# Reshaping a minibinder for a Streptomyces START domain protein

The binder covered a largely nonpolar face of a helix on its target, the coenzyme Q-binding protein COQ10 START domain-containing protein of Streptomyces hundungensis. Arginines flanked this patch of leucines and alanines, and the covered surface continued over neighbouring loops and the target's N-terminus.

Target sequence: MARRLSSVELDFAESAPVRLTFTTRLAAAPGPVYRALAEEVADTPLWFPSVAAARPLDGGAGREVSLRGGVFFRETIMARDPGARYAYRIDETNAPCVKALLEDWRLRPASSGTAVRWTMAGEGPALFRLAMRAAGPGIGHSFKGAMRKLDRHLAGTRTP

Starting binder, 87 residues: DRAALKALFFALFGLDFDDELASALAAAADELDIEFDVELVDPDTGTYRFAARDLDDPDDETYVYLYEDGDKVYVYDEDSYYEFDFD

Predicted starting complex, target first:
Amino acid sequence: MARRLSSVELDFAESAPVRLTFTTRLAAAPGPVYRALAEEVADTPLWFPSVAAARPLDGGAGREVSLRGGVFFRETIMARDPGARYAYRIDETNAPCVKALLEDWRLRPASSGTAVRWTMAGEGPALFRLAMRAAGPGIGHSFKGAMRKLDRHLAGTRTP
Amino acid sequence: DRAALKALFFALFGLDFDDELASALAAAADELDIEFDVELVDPDTGTYRFAARDLDDPDDETYVYLYEDGDKVYVYDEDSYYEFDFD
Repeated sequence: MARRLSSVELDFAESAPVRLTFTTRLAAAPGPVYRALAEEVADTPLWFPSVAAARPLDGGAGREVSLRGGVFFRETIMARDPGARYAYRIDETNAPCVKALLEDWRLRPASSGTAVRWTMAGEGPALFRLAMRAAGPGIGHSFKGAMRKLDRHLAGTRTP
Repeated sequence: DRAALKALFFALFGLDFDDELASALAAAADELDIEFDVELVDPDTGTYRFAARDLDDPDDETYVYLYEDGDKVYVYDEDSYYEFDFD
């Protein structure tokens, strides 16, 4: 049964009671990385193993994402800055205890690729804050694996 | 109980509960000043209660219940009841 979350704004990425921030570097340029995140949403399961399914909603103004554990998210896209930023607020989920959730992807050109920063920002009661903080190292490991797979995926589909 | 924690973290995050995650849970509880407890509260159904209390805000206390039946995991609290498939 889906539950509606608080409608937070982009500044929640900085103000949330619990924030997880992960960084890595890809060989792919920021444009292709951005397009994989923001435009080729349905292909997300090809490189992000914890994602079972993803689809764009409302012409890309929203997303629906299902994780392998059974959690799903319905999301509103809050930032679409090509090559630089892709951020979304979770509006509905079946995850227990969570009150608000937002994810923020920031991309910067690096000398030979892209520096990626992924922030998960959340609010909830004590159990949620504890569980999210405890999950940080595992999510970070999954993130780095997913980014390596994305980089390989982009290399396999690249022309120059 | 380790099995109950495994079910919870897989349902919430798709993460396997191992020694590393157990250490991270203990560290997070200490860092956040949150008291955490897992108790088998109904042995007939195998229902576990997860309890967390913010030591700096005693009104912030959370209870979540979990049991497994067949291939499904059921997670519920005072307001909500959720069903997850384990695969």

The binder's two helices lay against target Leu130, Ala131, Ala134 and Ala135, while its sheet met Pro125, Ala126, Leu127 and the loops. All structures and shifts in binding described here were computational predictions rather than experimental observations. Each variant was built on the incumbent, the best design up to that point, and compared with it.

## 1. E61V/T62S/Y82L

E61V/T62S/Y82L was predicted to be beneficial and became the incumbent. In the binder's fifth strand, Tyr82 had hydrogen-bonded to target Arg3 and rested on Asn94 and Pro96, whereas leucine settled against Gly70 and Val71. Binder Asp77 now paired with target Arg3, and binder Val64 reached target Pro96 and Cys97.

In the third strand, Ser62 kept threonine's contact with target Pro125 and its hydrogen bond to the Leu127 backbone, but lost the bond to Ala126 and the packing on Leu127. Position 61 made no lasting contact either way. Removing the bulky tyrosine may have let the sheet seat better, though no change was tested alone.

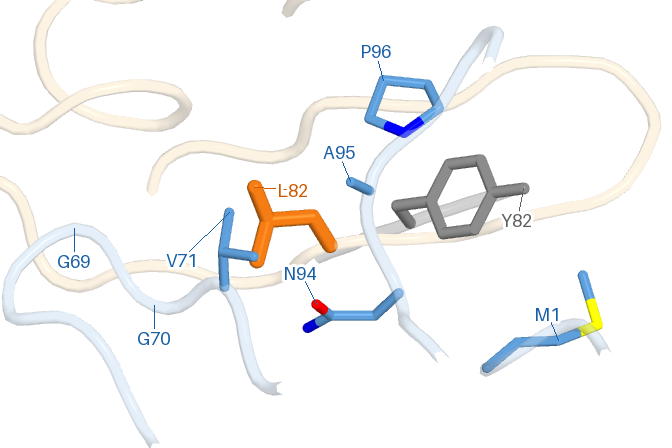
Y82L near target Gly70, Val71, Asn94 and Pro96, with the old side chain gray, the new one orange and target residues blue. Dashes in these pictures mark polar contacts in a single prediction; the text counts only contacts that most of the models share.

## 2. F13M/Y81F

F13M/Y81F was predicted to be neutral, so the incumbent stayed. Phe13, in the binder's first helix, had spanned target Ala131, Met132, Ala135 and Ile139, while methionine reached only Ala135. That broad aromatic contact was apparently dispensable here. In the fifth strand, Phe81 preserved tyrosine's packing and backbone hydrogen bond with target Met1, neither of which needed the hydroxyl.

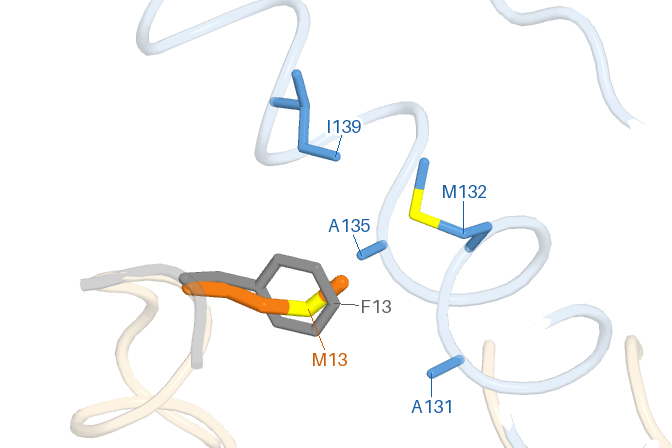
F13M beside target Ala131, Met132, Ala135 and Ile139.

## 3. L15P/Y81R/F84L

The variant L15P/Y81R/F84L scored far below the incumbent. Leu15, in the loop after the binder's first helix, had covered target Ala135 and Gly138, but proline lay against Arg68 instead. In the fifth strand, Arg81 and Leu84 retained the contacts with target Met1 and Gly69, respectively. Proline was thus the likeliest cause, since it restricts the backbone and could have redirected the loop.

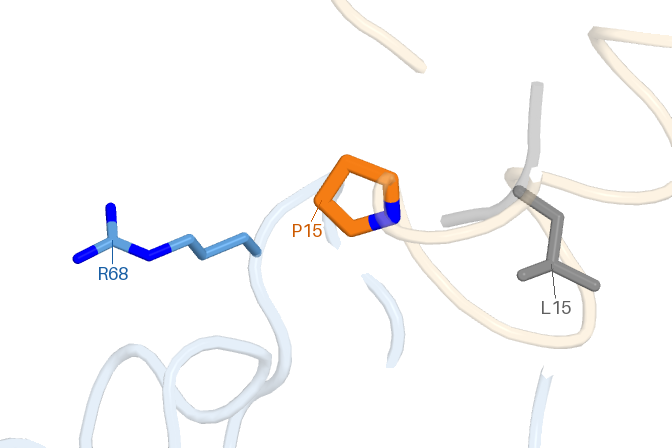
L15P near target Arg68, with the old binder overlaid on the new pose.

## 4. L25F/A28M

L25F/A28M, both in the binder's second helix, was predicted to be deleterious. Phe25 touched target Leu130 and Ala134 as leucine had. Met28 kept alanine's contact with target Arg133 but exchanged Ala134 for Leu130. Binder Phe9 and Ala24 also lost Ala134, and binder Glu31 lost its salt bridge to Arg133. Alanine-rich surfaces let helices approach closely, so the extra bulk may have wedged these apart.

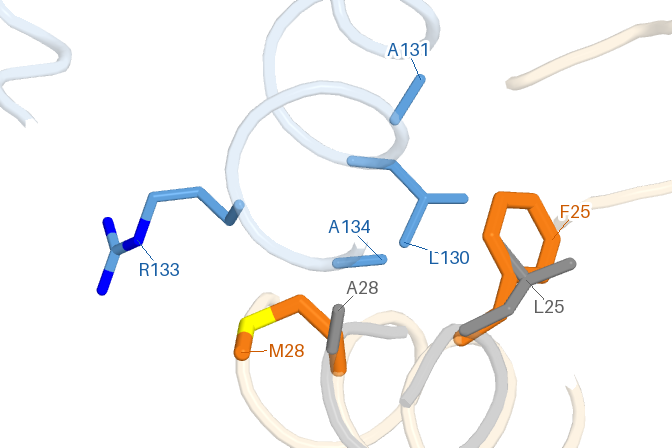
L25F and A28M facing target Leu130, Ala131, Arg133 and Ala134.

## 5. L25W/A29F

With L25W/A29F, the design scored far below the incumbent. Trp25 still met target Leu130 and Ala134, and Phe29, a turn further along the second helix, packed against the Leu130 that alanine had only grazed. Binder Leu32 reached that residue too. The added contacts did not explain the decline, although two large rings could have strained the binder's own packing.

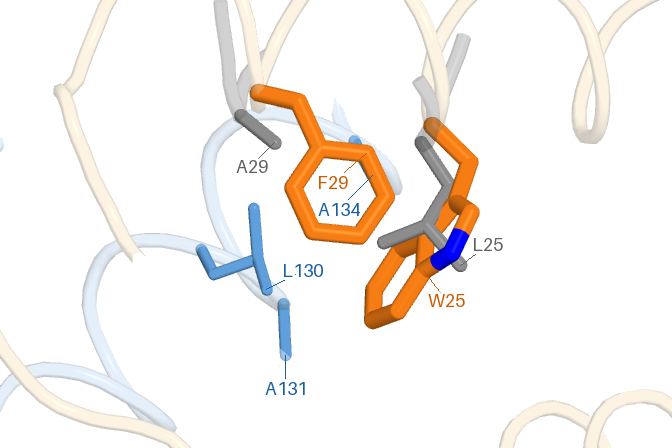
L25W and A29F beside target Leu130, Ala131 and Ala134.

## 6. L21R/L25K/D77E

L21R/L25K/D77E was predicted to be strongly deleterious. In the second helix, Lys25 only brushed target Leu130 and Ala134, where leucine had packed. Arg21 traded leucine's faint contact with target Ala134 and Ala135 for an equally faint one with Gly138. In the fourth strand, Glu77 held on to target Pro96 and the Cys97 backbone but lost the Arg3 salt bridge. Placing charges against a nonpolar face, which offers nothing to replace their water, was probably costly.

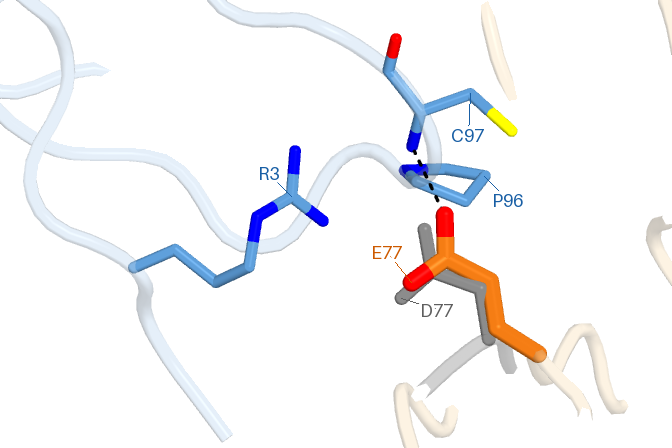
D77E among target Arg3, Pro96 and Cys97.

## 7. E31Q/I34N/L82R

E31Q/I34N/L82R scored well below the incumbent, by a large margin. Uncharged Gln31, in the second helix, gave up the salt bridge with target Arg133. In the first strand, Asn34 abandoned isoleucine's packing on target Ala126 and Leu130. Arg82 left target Gly70 and Val71 for Asn94, and binder Asp77 lost its pairing with Arg3. Lost nonpolar cover and lost charge pairs could both have contributed.

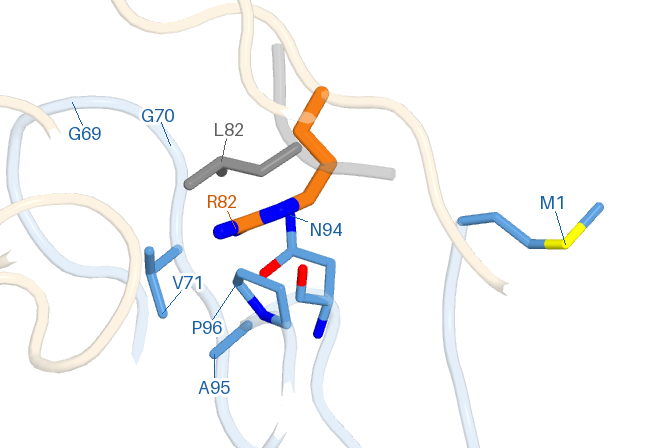
L82R near target Gly70, Val71, Asn94 and Pro96.

## 8. D1M/Y81T

The predicted effect of D1M/Y81T was neutral, and neither change was kept. The binder's first residue had no stable target contact in either form. Thr81 lost tyrosine's packing on target Met1 but maintained the backbone hydrogen bond, suggesting that the ring contributed little.

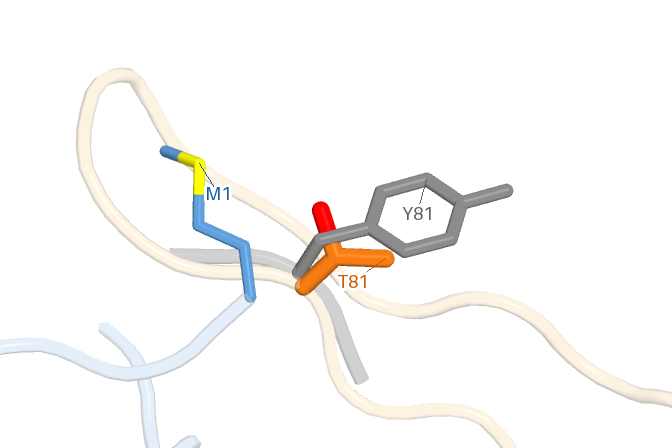
Y81T next to target Met1.

## 9. D77N/F84M

D77N/F84M scored level with the incumbent, which remained in place. Asn77 lost aspartate's salt bridge to target Arg3 and its hydrogen bond to the Cys97 backbone, and only skimmed Pro96 and Cys97. Met84 replaced phenylalanine against target Gly69, and binder Ser80 gained contact with Pro96. The tolerance suggested that losing the Arg3 pairing had not been the main problem in variants 6 and 7.

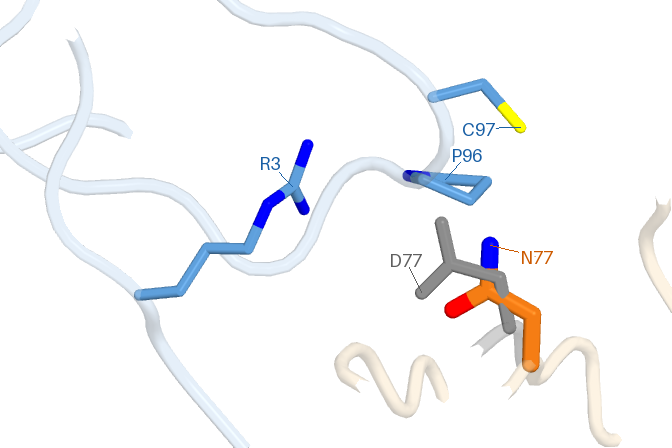
D77N beside target Arg3, Pro96 and Cys97.

## 10. L8F/S23R

L8F/S23R scored above the incumbent and replaced it. In the first helix, Leu8 had made no persistent target contact, and phenylalanine just grazed target Ala131. Position 23, in the second helix, stayed off the interface. Far along the chain, binder Asp85 gained a backbone hydrogen bond with target Gly69.

These small differences did not readily explain the gain. Arginine favors helices more than serine does and might have steadied the fold, but the two changes were never separated.

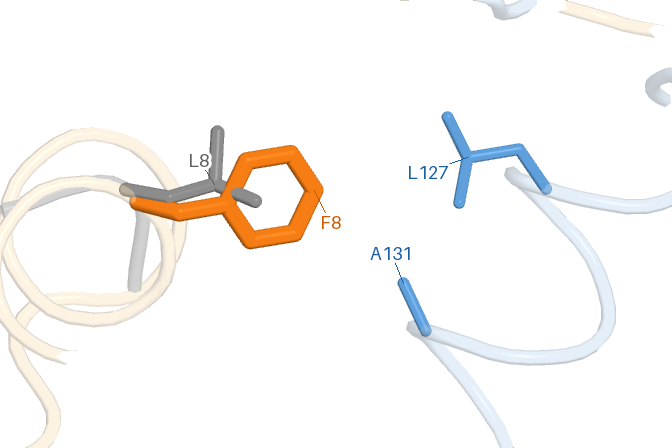
L8F near target Leu127 and Ala131.

## 11. L32W/S62M

L32W/S62M was predicted to be highly deleterious. Trp32, in the second helix, retained leucine's contacts with target Arg129 and Arg133 and added Val18. Met62 reached target Cys97 and kept Pro125, but lost serine's hydrogen bond to the Leu127 backbone. Nearby, binder Asp60 lost its packing on Pro125 and its bond to the Ala126 backbone. Backbone amides at the start of a helix need acceptors, which serine and threonine can supply, so methionine may have disrupted this cap.

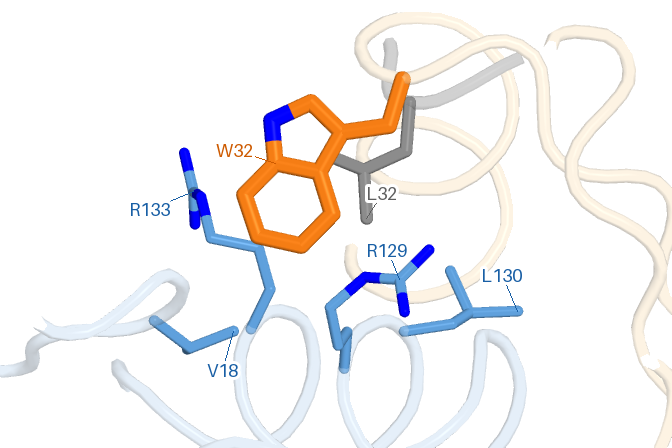
L32W among target Val18, Arg129, Leu130 and Arg133.

## 12. A24S/D33N/Y81M

The model predicted A24S/D33N/Y81M to be neutral, leaving the incumbent unchanged. Ser24, in the second helix, packed on target Ala134 as alanine had and added a hydrogen bond to its backbone. Loop position 33 remained clear of the target. Met81 no longer held target Met1, and binder Asp85 lost its bond to Gly69. Either the gains and losses cancelled or these contacts mattered little.

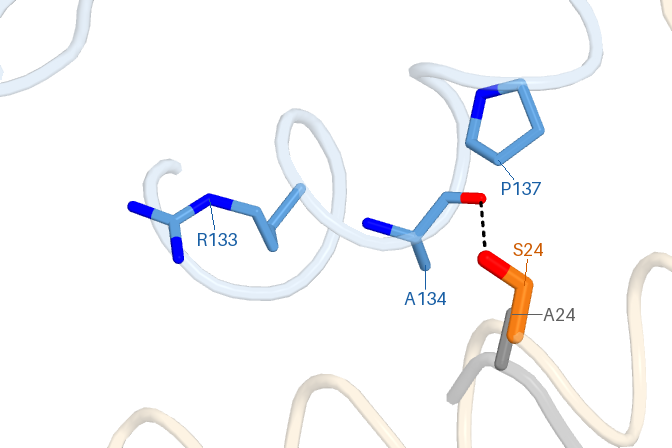
A24S facing target Arg133, Ala134 and Pro137.

## 13. Y76K/D77G/S80D

Y76K/D77G/S80D scored below the incumbent. In the fourth strand, Lys76 lost tyrosine's light touch on target Pro96. Gly77 gave up the Arg3 salt bridge and Cys97 hydrogen bond and scarcely met Pro96. In the fifth strand, Asp80 contacted target Arg3, where serine had rested on Asn94. Since Asn77 had shed the same polar bonds without penalty, the cost more plausibly came from glycine loosening the strand or from the neighbouring changes.

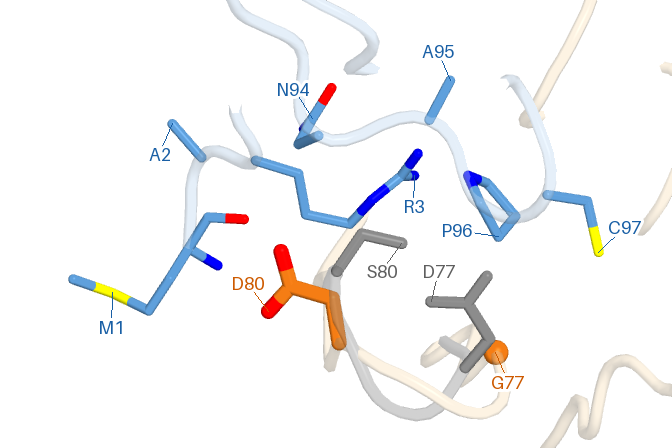
S80D and D77G near target Arg3, Asn94, Pro96 and Cys97.

## 14. L25Y/E31M/D60F

L25Y/E31M/D60F was predicted to be severely deleterious. The complex could not be modelled reliably, so the new contacts were unknown. The changes replaced Leu25 over target Leu130 and Ala134, Glu31 opposite Arg133, and loop residue Asp60, which had paired with Arg129 and bonded to the Ala126 backbone. Neither methionine nor phenylalanine could reproduce those polar interactions, which offered one possible explanation.

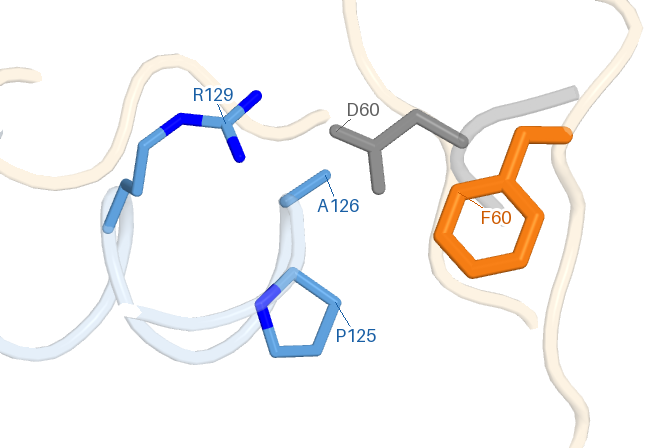
D60F near target Pro125, Ala126 and Arg129, with the variant overlaid on the earlier design's pose.

## 15. L25N/D54S/D79A

L25N/D54S/D79A scored far below the incumbent. Asn25 kept target Ala134 but let go of Leu130. Ser54, in the second strand, lost aspartate's salt bridge to target Arg129, and loop residue Ala79 still touched Arg3 but could not pair with its charge. Weaker nonpolar packing and poorer charge matching were both plausible causes.

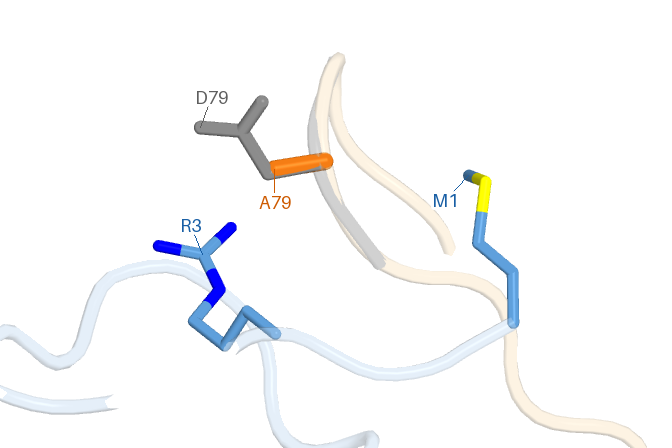
D79A beside target Met1 and Arg3.

## What this target asks of a binder

The best design was variant 10, which combined E61V/T62S/Y82L with L8F/S23R. It scored far above the start, with a confidently predicted interface.

Final binder: DRAALKAFFFALFGLDFDDELARALAAAADELDIEFDVELVDPDTGTYRFAARDLDDPDDVSYVYLYEDGDKVYVYDEDSYLEFDFD

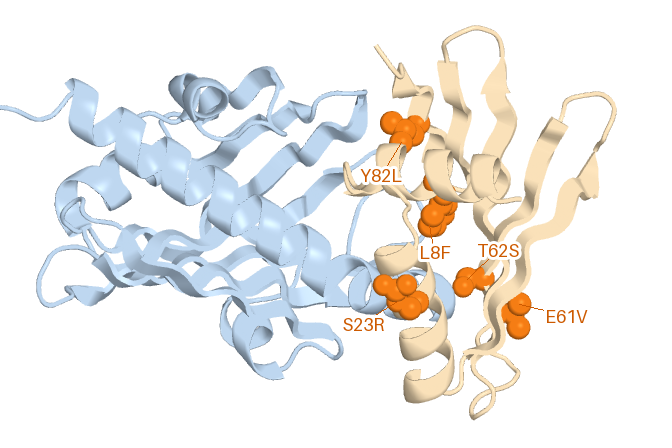
The final complex, with the target pale blue, the binder pale orange and side chains that differ from the start as orange spheres.

The predictions favored close, nonpolar packing on the target helix from binder Leu15, Leu25, Ala28, Leu32 and Ile34. Every variant that replaced Leu25, whether with an aromatic, charged or polar residue, was predicted to be deleterious, though each carried other changes.

Around that core, the models favored acidic binder residues at 31, 54 and 60 facing target Arg133 and Arg129, a small hydroxyl side chain at 62 for the start of the helix, and leucine at 82 against target Gly70 and Val71. Phe8 and Arg23 helped as a pair, for unclear reasons. Binder positions 13, 24, 81 and 84 accepted some substitutions, and 77 accepted asparagine.

Judging from the combined changes, the things to avoid were added bulk or charge on the second helix's contact face, proline at 15, and loss of the acidic and hydrogen-bonding groups around the target helix.